Changing a minibinder against the DUF4879 domain-containing protein of Paenibacillus macerans

Target sequence: MVWSGISLMSALAFFLLPSSASAAPTPPLTGVSIVGITPDGNGYKGSNSNLSGTECVIAVYCQGTIWAPPNYPVISQGGELVPTTEDRPNEYVTDSGGYVIGTVHYRAFDLSDVTTGILSASAQDYNTPHRTFTDFISIIVS

Starting binder, 63 residues: MRKIIVTITYNDLSEEEADKIGTEIAKKLKELGYLESVDDADYEYYKDEEGNKKLKVTYYLKN

Computed backbone of the complex, before any changes:
Amino acid sequence: MVWSGISLMSALAFFLLPSSASAAPTPPLTGVSIVGITPDGNGYKGSNSNLSGTECVIAVYCQGTIWAPPNYPVISQGGELVPTTEDRPNEYVTDSGGYVIGTVHYRAFDLSDVTTGILSASAQDYNTPHRTFTDFISIIVS
Amino acid sequence: MRKIIVTITYNDLSEEEADKIGTEIAKKLKELGYLESVDDADYEYYKDEEGNKKLKVTYYLKN
């Protein structure tokens, strides 16, 4: 009795799965979203944050697969690259079936590298022709 | 370098439809002698502050 539920789930999952992995394309990048920013590298404070201290962490959600290099979203202000480092490992986001649909990247940067204004986060689609996706956040540096 | 920037608001289109508009403009610009290659363009997808879906295409014109 117990294993009949497992069989039904296995059959349904097989029916709903795409064809073989060699035949299916890599999921395209469809969006980049800034989902948080903190002034001291801990936690999430939301958009339009007043930032103070020496280091900040920006959390960026990429829906789909990004082109590498780099294998992380690039942060810019006014067309100038903001140097970043990895603050913590990527966080995978899954759908109800357990399939990875996107990745949250946590990028640390020095507040001395930015000013009050707008930051951008950009990534490129893994698939050709590598289209760019960008999101923006307004910050105040005190 | 000379360039043309076209920004498309595509709230009611798919990304595929918006991308096709960008590539058809590139083809026409090449046909008219303004682009060396249809690939001489950068495509950037974003949402503005009001949540409007935008595609900004920068076409790099031949000299």

The site centers on a target strand running from Thr132 to Ser138, with Arg131 in the loop just before it and Thr30, Val32 and Ser33 nearby. The binder's second strand pairs with it, making backbone hydrogen bonds from Tyr43 to Thr132 and from Tyr45 to Thr132 and Thr134.

Side chains flank this pairing. Binder Tyr43 lies against Arg131, and Tyr45 against Arg131 and Phe133. Binder Glu44 touches Thr132 and Thr134 and hydrogen-bonds to the latter, while Tyr46 covers Thr134 and Phe136. From the binder's first helix, Glu15 touches Phe133 and Asp19 forms a salt bridge with Arg131.

All structures here, and all verdicts on whether binding improves, weakens or holds, are computed rather than measured. Every change is made in the binder, and each mutant is compared with the current lead, initially the starting design.

E44Y/Y46I is strongly disfavored by the calculation. The mutant has no reliable placement on the target, so its new contacts are unknown. Trading the carboxylate that bonds to target Thr134 for a large ring may be costly, but so may losing the tyrosine over Phe136.

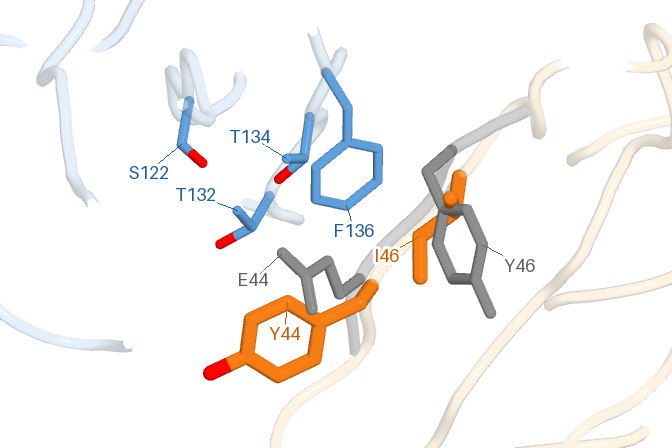
E44Y/Y46I laid onto the lead's pose near target Thr132, Thr134 and Phe136, with old side chains gray, new ones orange and target residues blue. Here and below, any dashes link polar atoms that lie close in one sampled model; the text counts only contacts that most of the models share.

At the same positions, E44D/Y46Q ranks about level with the lead and is not kept. The shorter Asp44 still touches target Thr132 and hydrogen-bonds to Thr134. Gln46 still meets Phe136, although neither new residue packs against Thr134. An aromatic ring therefore seems dispensable at binder position 46.

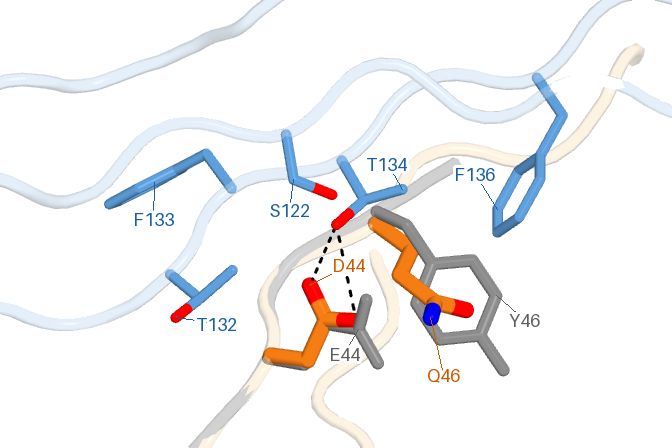
E44D/Y46Q beside target Thr132, Thr134 and Phe136.

In the helix, E15Y/D19Y ranks far worse, and no dependable complex emerges. Both acids become bulky aromatics. Tyrosine cannot replace the charge that Asp19 offers target Arg131, and a ring at position 15 may fit poorly beside Phe133.

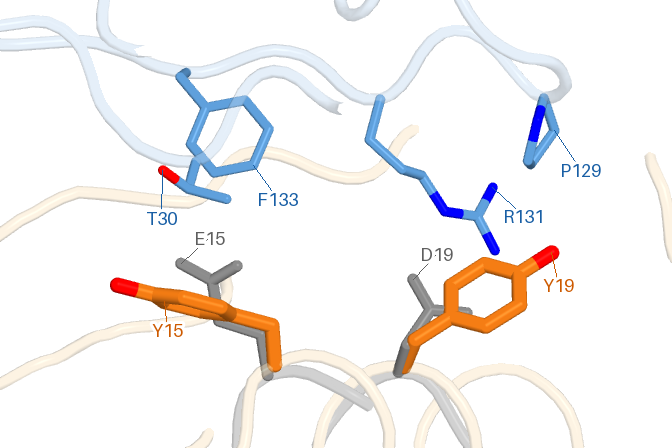
E15Y/D19Y superimposed on the lead's pose near target Arg131 and Phe133.

E15A/E44S is computed to be unfavorable, with the binding position uncertain. Both side chains shrink. Alanine may fall short of target Phe133, and serine, though able to hydrogen-bond, may not reach Thr134 as the glutamate does.

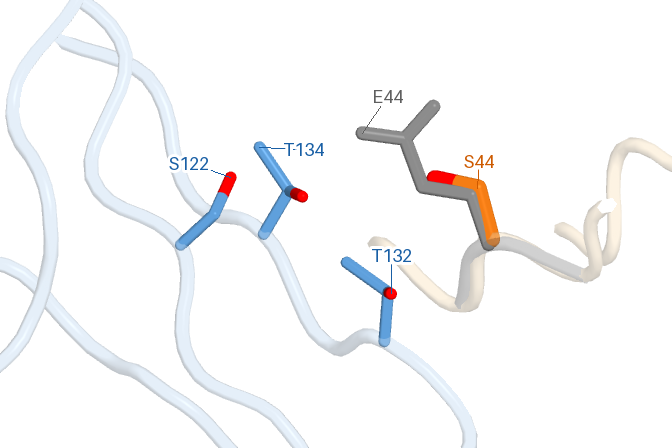
E44S laid onto the lead's pose beside target Thr132 and Thr134.

The calculation heavily disfavors E15F/D19S and cannot settle on a pose. Phenylalanine might seem a natural partner for target Phe133, but any benefit is hidden here. Ser19 removes the salt bridge to Arg131, so either change could be responsible.

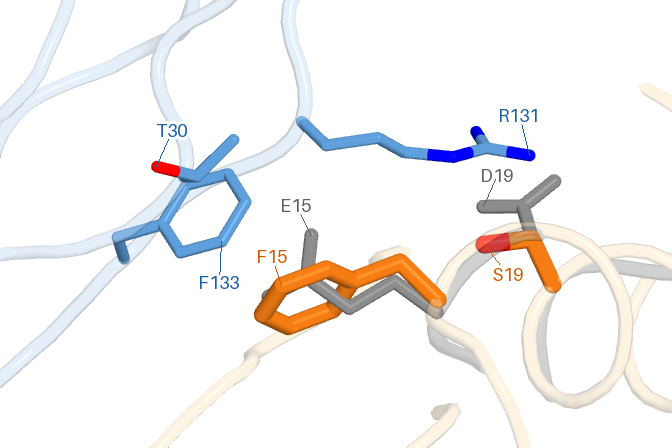
E15F/D19S placed in the lead's pose near target Thr30, Arg131 and Phe133.

E15Y/Y45M ranks worse, again without a trustworthy pose. Methionine keeps the backbone groups needed for strand pairing but lacks the flat ring that Tyr45 lays against target Arg131 and Phe133. The accompanying Tyr15 may also contribute.

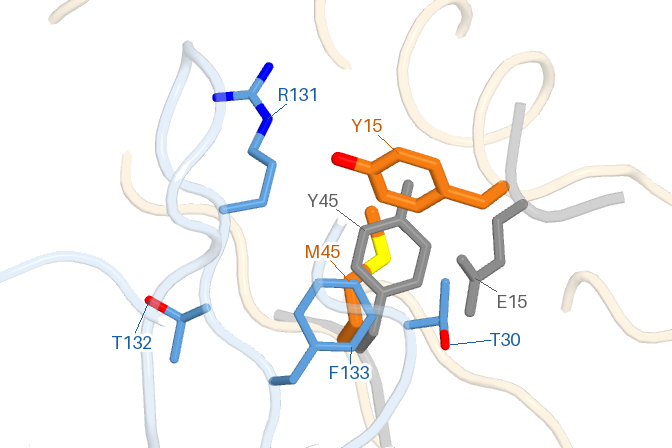
E15Y/Y45M with target Thr30, Arg131 and Phe133.

T23N/Y43D is computed to be very unfavorable, and its docking is unresolved. Binder Thr23 only grazes target Arg131, whereas Tyr43 rests against it, which makes Y43D the likelier culprit. An acid near an arginine need not compensate for lost packing.

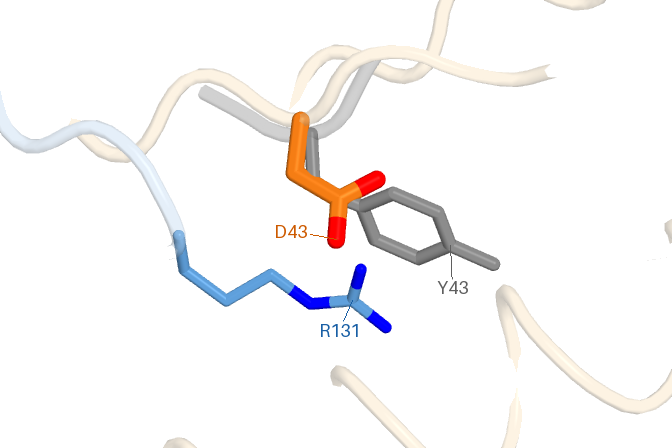
Y43D set into the lead's pose next to target Arg131.

Y43S/Y45W also ranks far below the lead, with no credible arrangement on the target. One tyrosine contacting target Arg131 shrinks and the other grows. Serine probably leaves a gap, while tryptophan may crowd the space by Phe133.

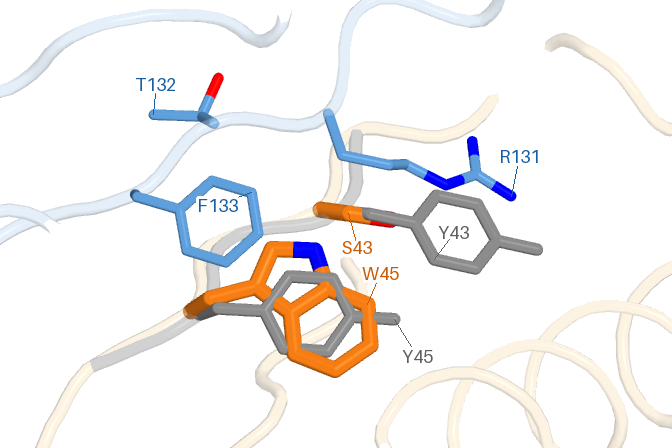
Y43S/Y45W overlaid on the lead's pose near target Arg131, Thr132 and Phe133.

E15L/Y46Q is favored by the calculation and becomes the current lead. Where Glu15 touched only target Phe133, Leu15 packs against both Phe133 and Thr30. A nonpolar side chain plausibly suits the phenyl ring and threonine methyl group better than a charged one. Gln46 keeps the Phe136 contact and gives up Thr134. Since Y46Q appeared earlier in a neutral pair, leucine is the likelier source of the gain, though it is not tested alone.

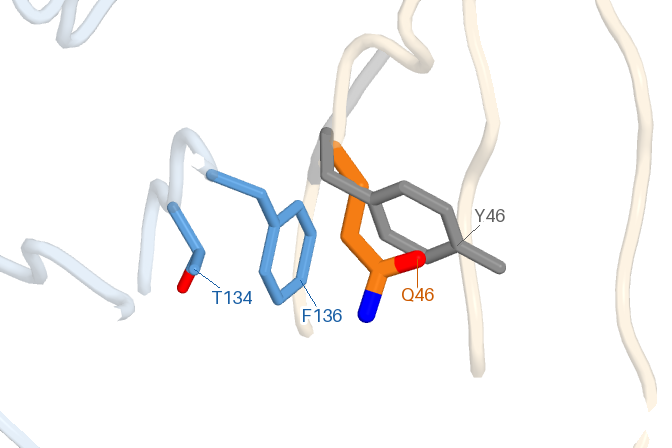
Y46Q beside target Thr134 and Phe136.

Added to that lead, T7I/E44D ranks better, and both changes are carried forward. Binder position 7, in the first strand, has no persistent target contact as either threonine or isoleucine. Asp44 retains the Thr132 contact and the Thr134 hydrogen bond, and binder Lys47 gains a backbone hydrogen bond with Thr134, extending the strand pairing. The shorter acid may let the strands settle together, or Ile7 may help the binder's own fold; the contacts cannot separate these ideas. In this lead, Lys47 also hydrogen-bonds to target Ser33, and the binder's loop residue Glu49 to Ser138.

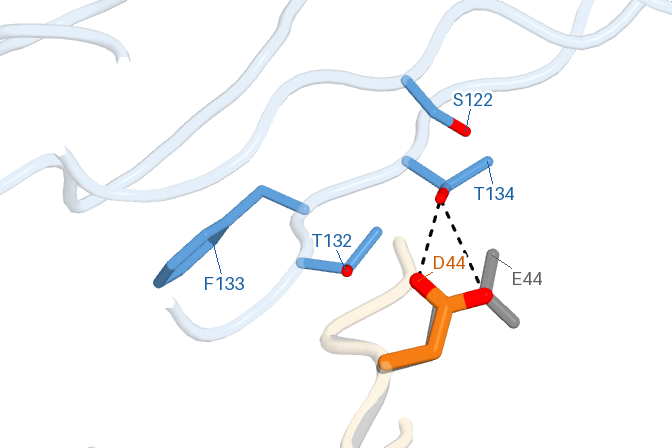
E44D with target Thr132, Phe133 and Thr134.

L15Y/D44Y is computed to be highly unfavorable, and the binder shifts on the target. Tyr15 still touches target Thr30 and Phe133, but Tyr44 keeps only Thr132 and loses the Thr134 hydrogen bond. Binder Lys47 loses its bonds to Ser33 and Thr134, and Glu49 a bond to Ser138. The larger rings appear to be accommodated at the expense of the far end of the interface.

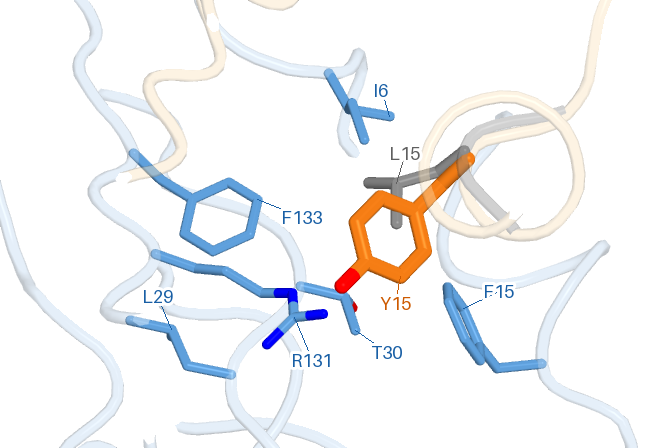
L15Y near target Thr30, Arg131 and Phe133, with the old binder laid onto the new pose.

The calculation disfavors Y43W/E49R. Trp43 preserves both the packing on target Arg131 and the backbone bond to Thr132. Arg49 touches Ile118 and still hydrogen-bonds to Ser138, but no longer to that residue's backbone. The lost bond may matter, although such similar contacts explain the result only in part.

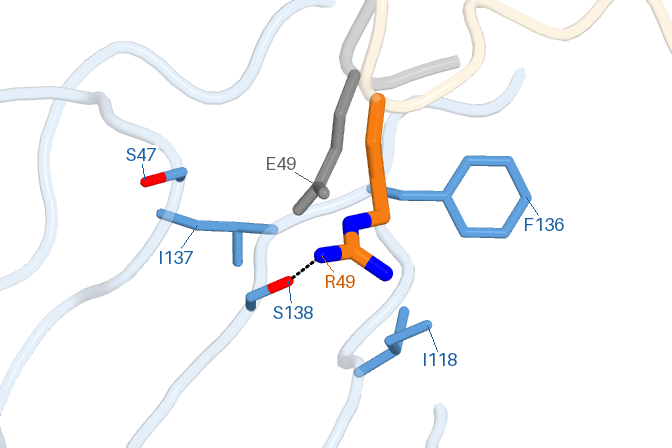
E49R among target Ile118, Phe136 and Ser138.

D19Y/D44L ranks much worse and yields no convincing complex. It removes both the acid paired with target Arg131 and the acid bonded to Thr134. Leucine is close to aspartate in shape, but its side chain cannot accept a hydrogen bond.

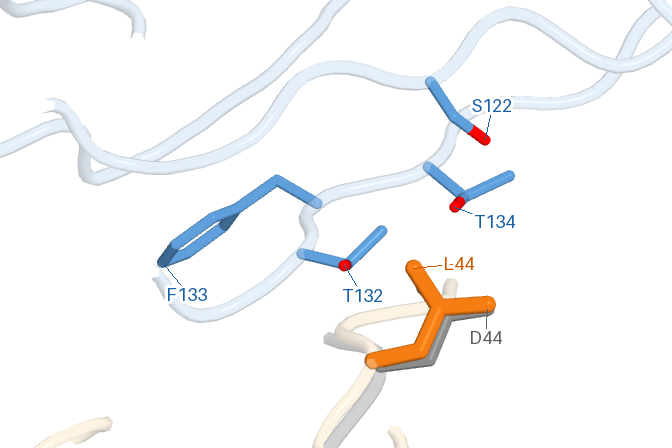
D44L laid onto the lead's pose by target Thr132 and Thr134.

L15W/Y45D is sharply disfavored, leaving the binder's placement in doubt. Tryptophan may be too large for leucine's spot by target Thr30. Aspartate replaces the central Tyr45 ring with a charge next to Phe133, probably a poor exchange even with Arg131 nearby.

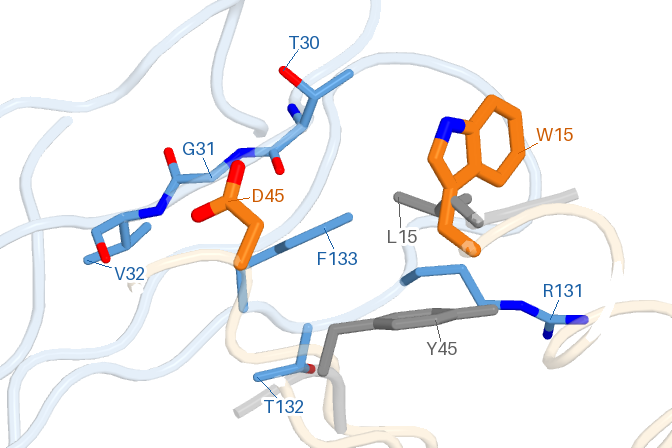
L15W/Y45D superimposed on the lead's pose near target Thr30, Arg131 and Phe133.

For L15I/D44F the calculation is strongly unfavorable and gives no firm pose. Isoleucine is as nonpolar as leucine, but branches closer to the backbone and may pack differently. The more drastic change is Phe44, which has no side-chain group to bond with target Thr134.

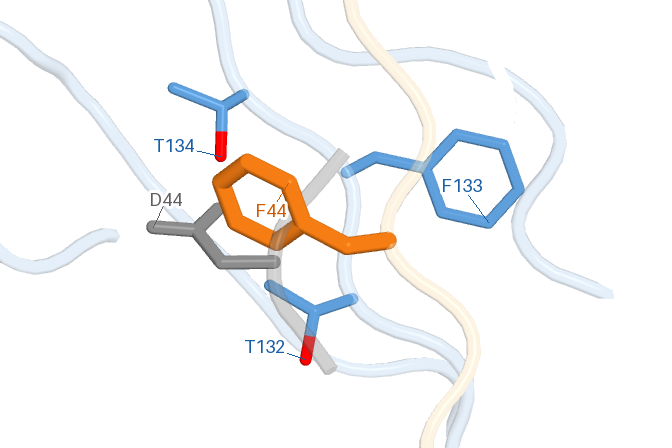
D44F beside target Thr132, Phe133 and Thr134.

L15H/D19Y ranks far worse. His15 keeps the contacts with target Thr30 and Phe133, while Tyr19 merely rests against Arg131, without a salt bridge. The arginine finds other binder partners, a salt bridge with Glu16 and a hydrogen bond with Tyr45, yet Lys47 loses its bonds to Ser33 and Thr134. The new interactions apparently do not make up for those lost.

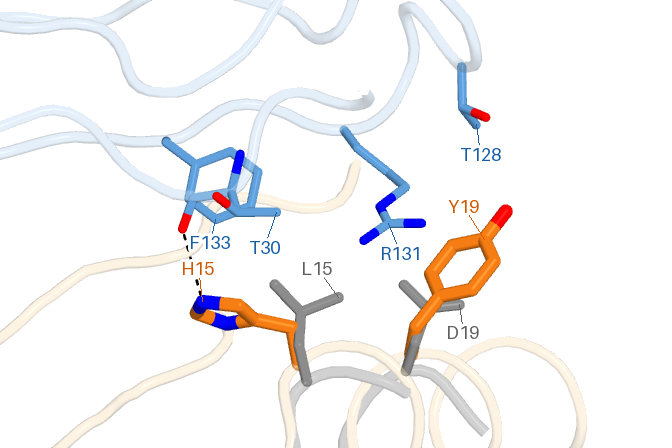
L15H/D19Y with target Thr30, Arg131 and Phe133.

Y45P/K47V is computed to be very unfavorable, with no well-defined binding mode. Proline lacks the backbone NH used in strand pairing, so it probably disrupts the bonds to target Thr132 and Thr134 as well as removing the aromatic ring. Valine cannot supply a side-chain hydrogen bond to Ser33.

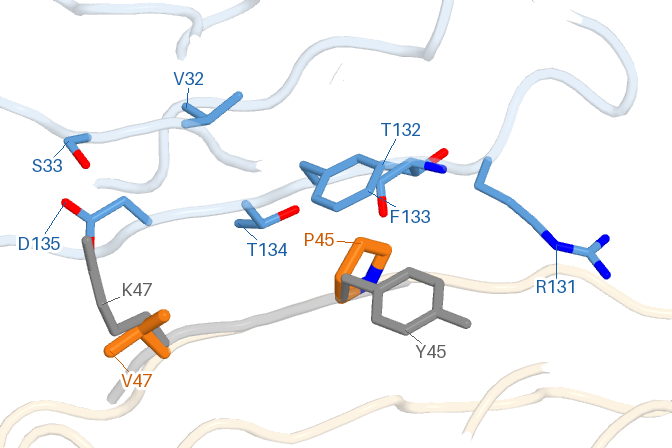
Y45P/K47V placed in the lead's pose near target Ser33, Thr132, Phe133 and Thr134.

D19S/D44E ranks far beneath the lead, and its pose is unreliable. Glu44 simply restores a residue that bonded to target Thr134 in earlier leads. Suspicion therefore falls mainly on Ser19 and the missing salt bridge to Arg131, although undoing E44D may add to the loss.

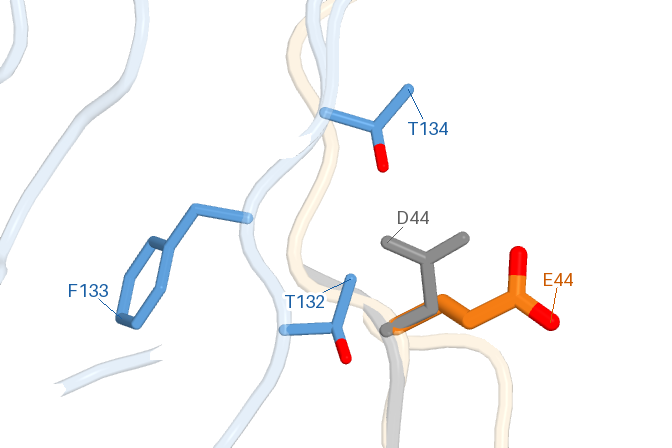
D44E overlaid on the lead's pose beside target Thr132 and Thr134.

The best design overall carries T7I/E15L/E44D/Y46Q. It ranks far better than the starting binder, and its interface is predicted with confidence.

Final sequence: MRKIIVIITYNDLSLEEADKIGTEIAKKLKELGYLESVDDADYDYQKDEEGNKKLKVTYYLKN

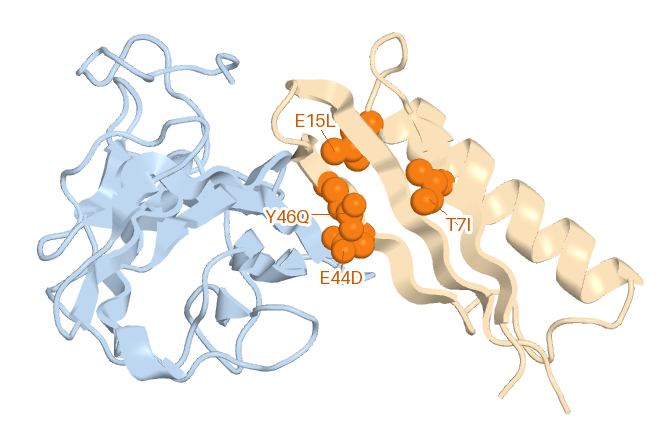
The whole final complex, with the target pale blue, the binder pale orange and side chains that differ from the start as orange spheres.

For this target, the predictions favor a binder strand whose backbone pairs with Thr132 and Thr134 through positions 43, 45 and 47. Along that strand they favor tyrosines at 43 and 45 to cover target Arg131 and Phe133, and an acid at 44 to bond with Thr134, aspartate in the best design. Glutamine suffices at 46 against Phe136. Binder Lys47 and Glu49 provide polar partners for Ser33 and Ser138. From the helix, the preferred residues are leucine at 15, against target Thr30 and Phe133, and aspartate at 19, opposite Arg131. Binder Ile7 comes with the best design but has no clear interface role.

The predictions argue against removing the acids at 19 or 44, placing rings at 15, replacing the tyrosines at 43 and 45, or putting proline in the pairing strand. Because the changes come in pairs, these preferences are firmest where several mutants agree, as at binder positions 19 and 44.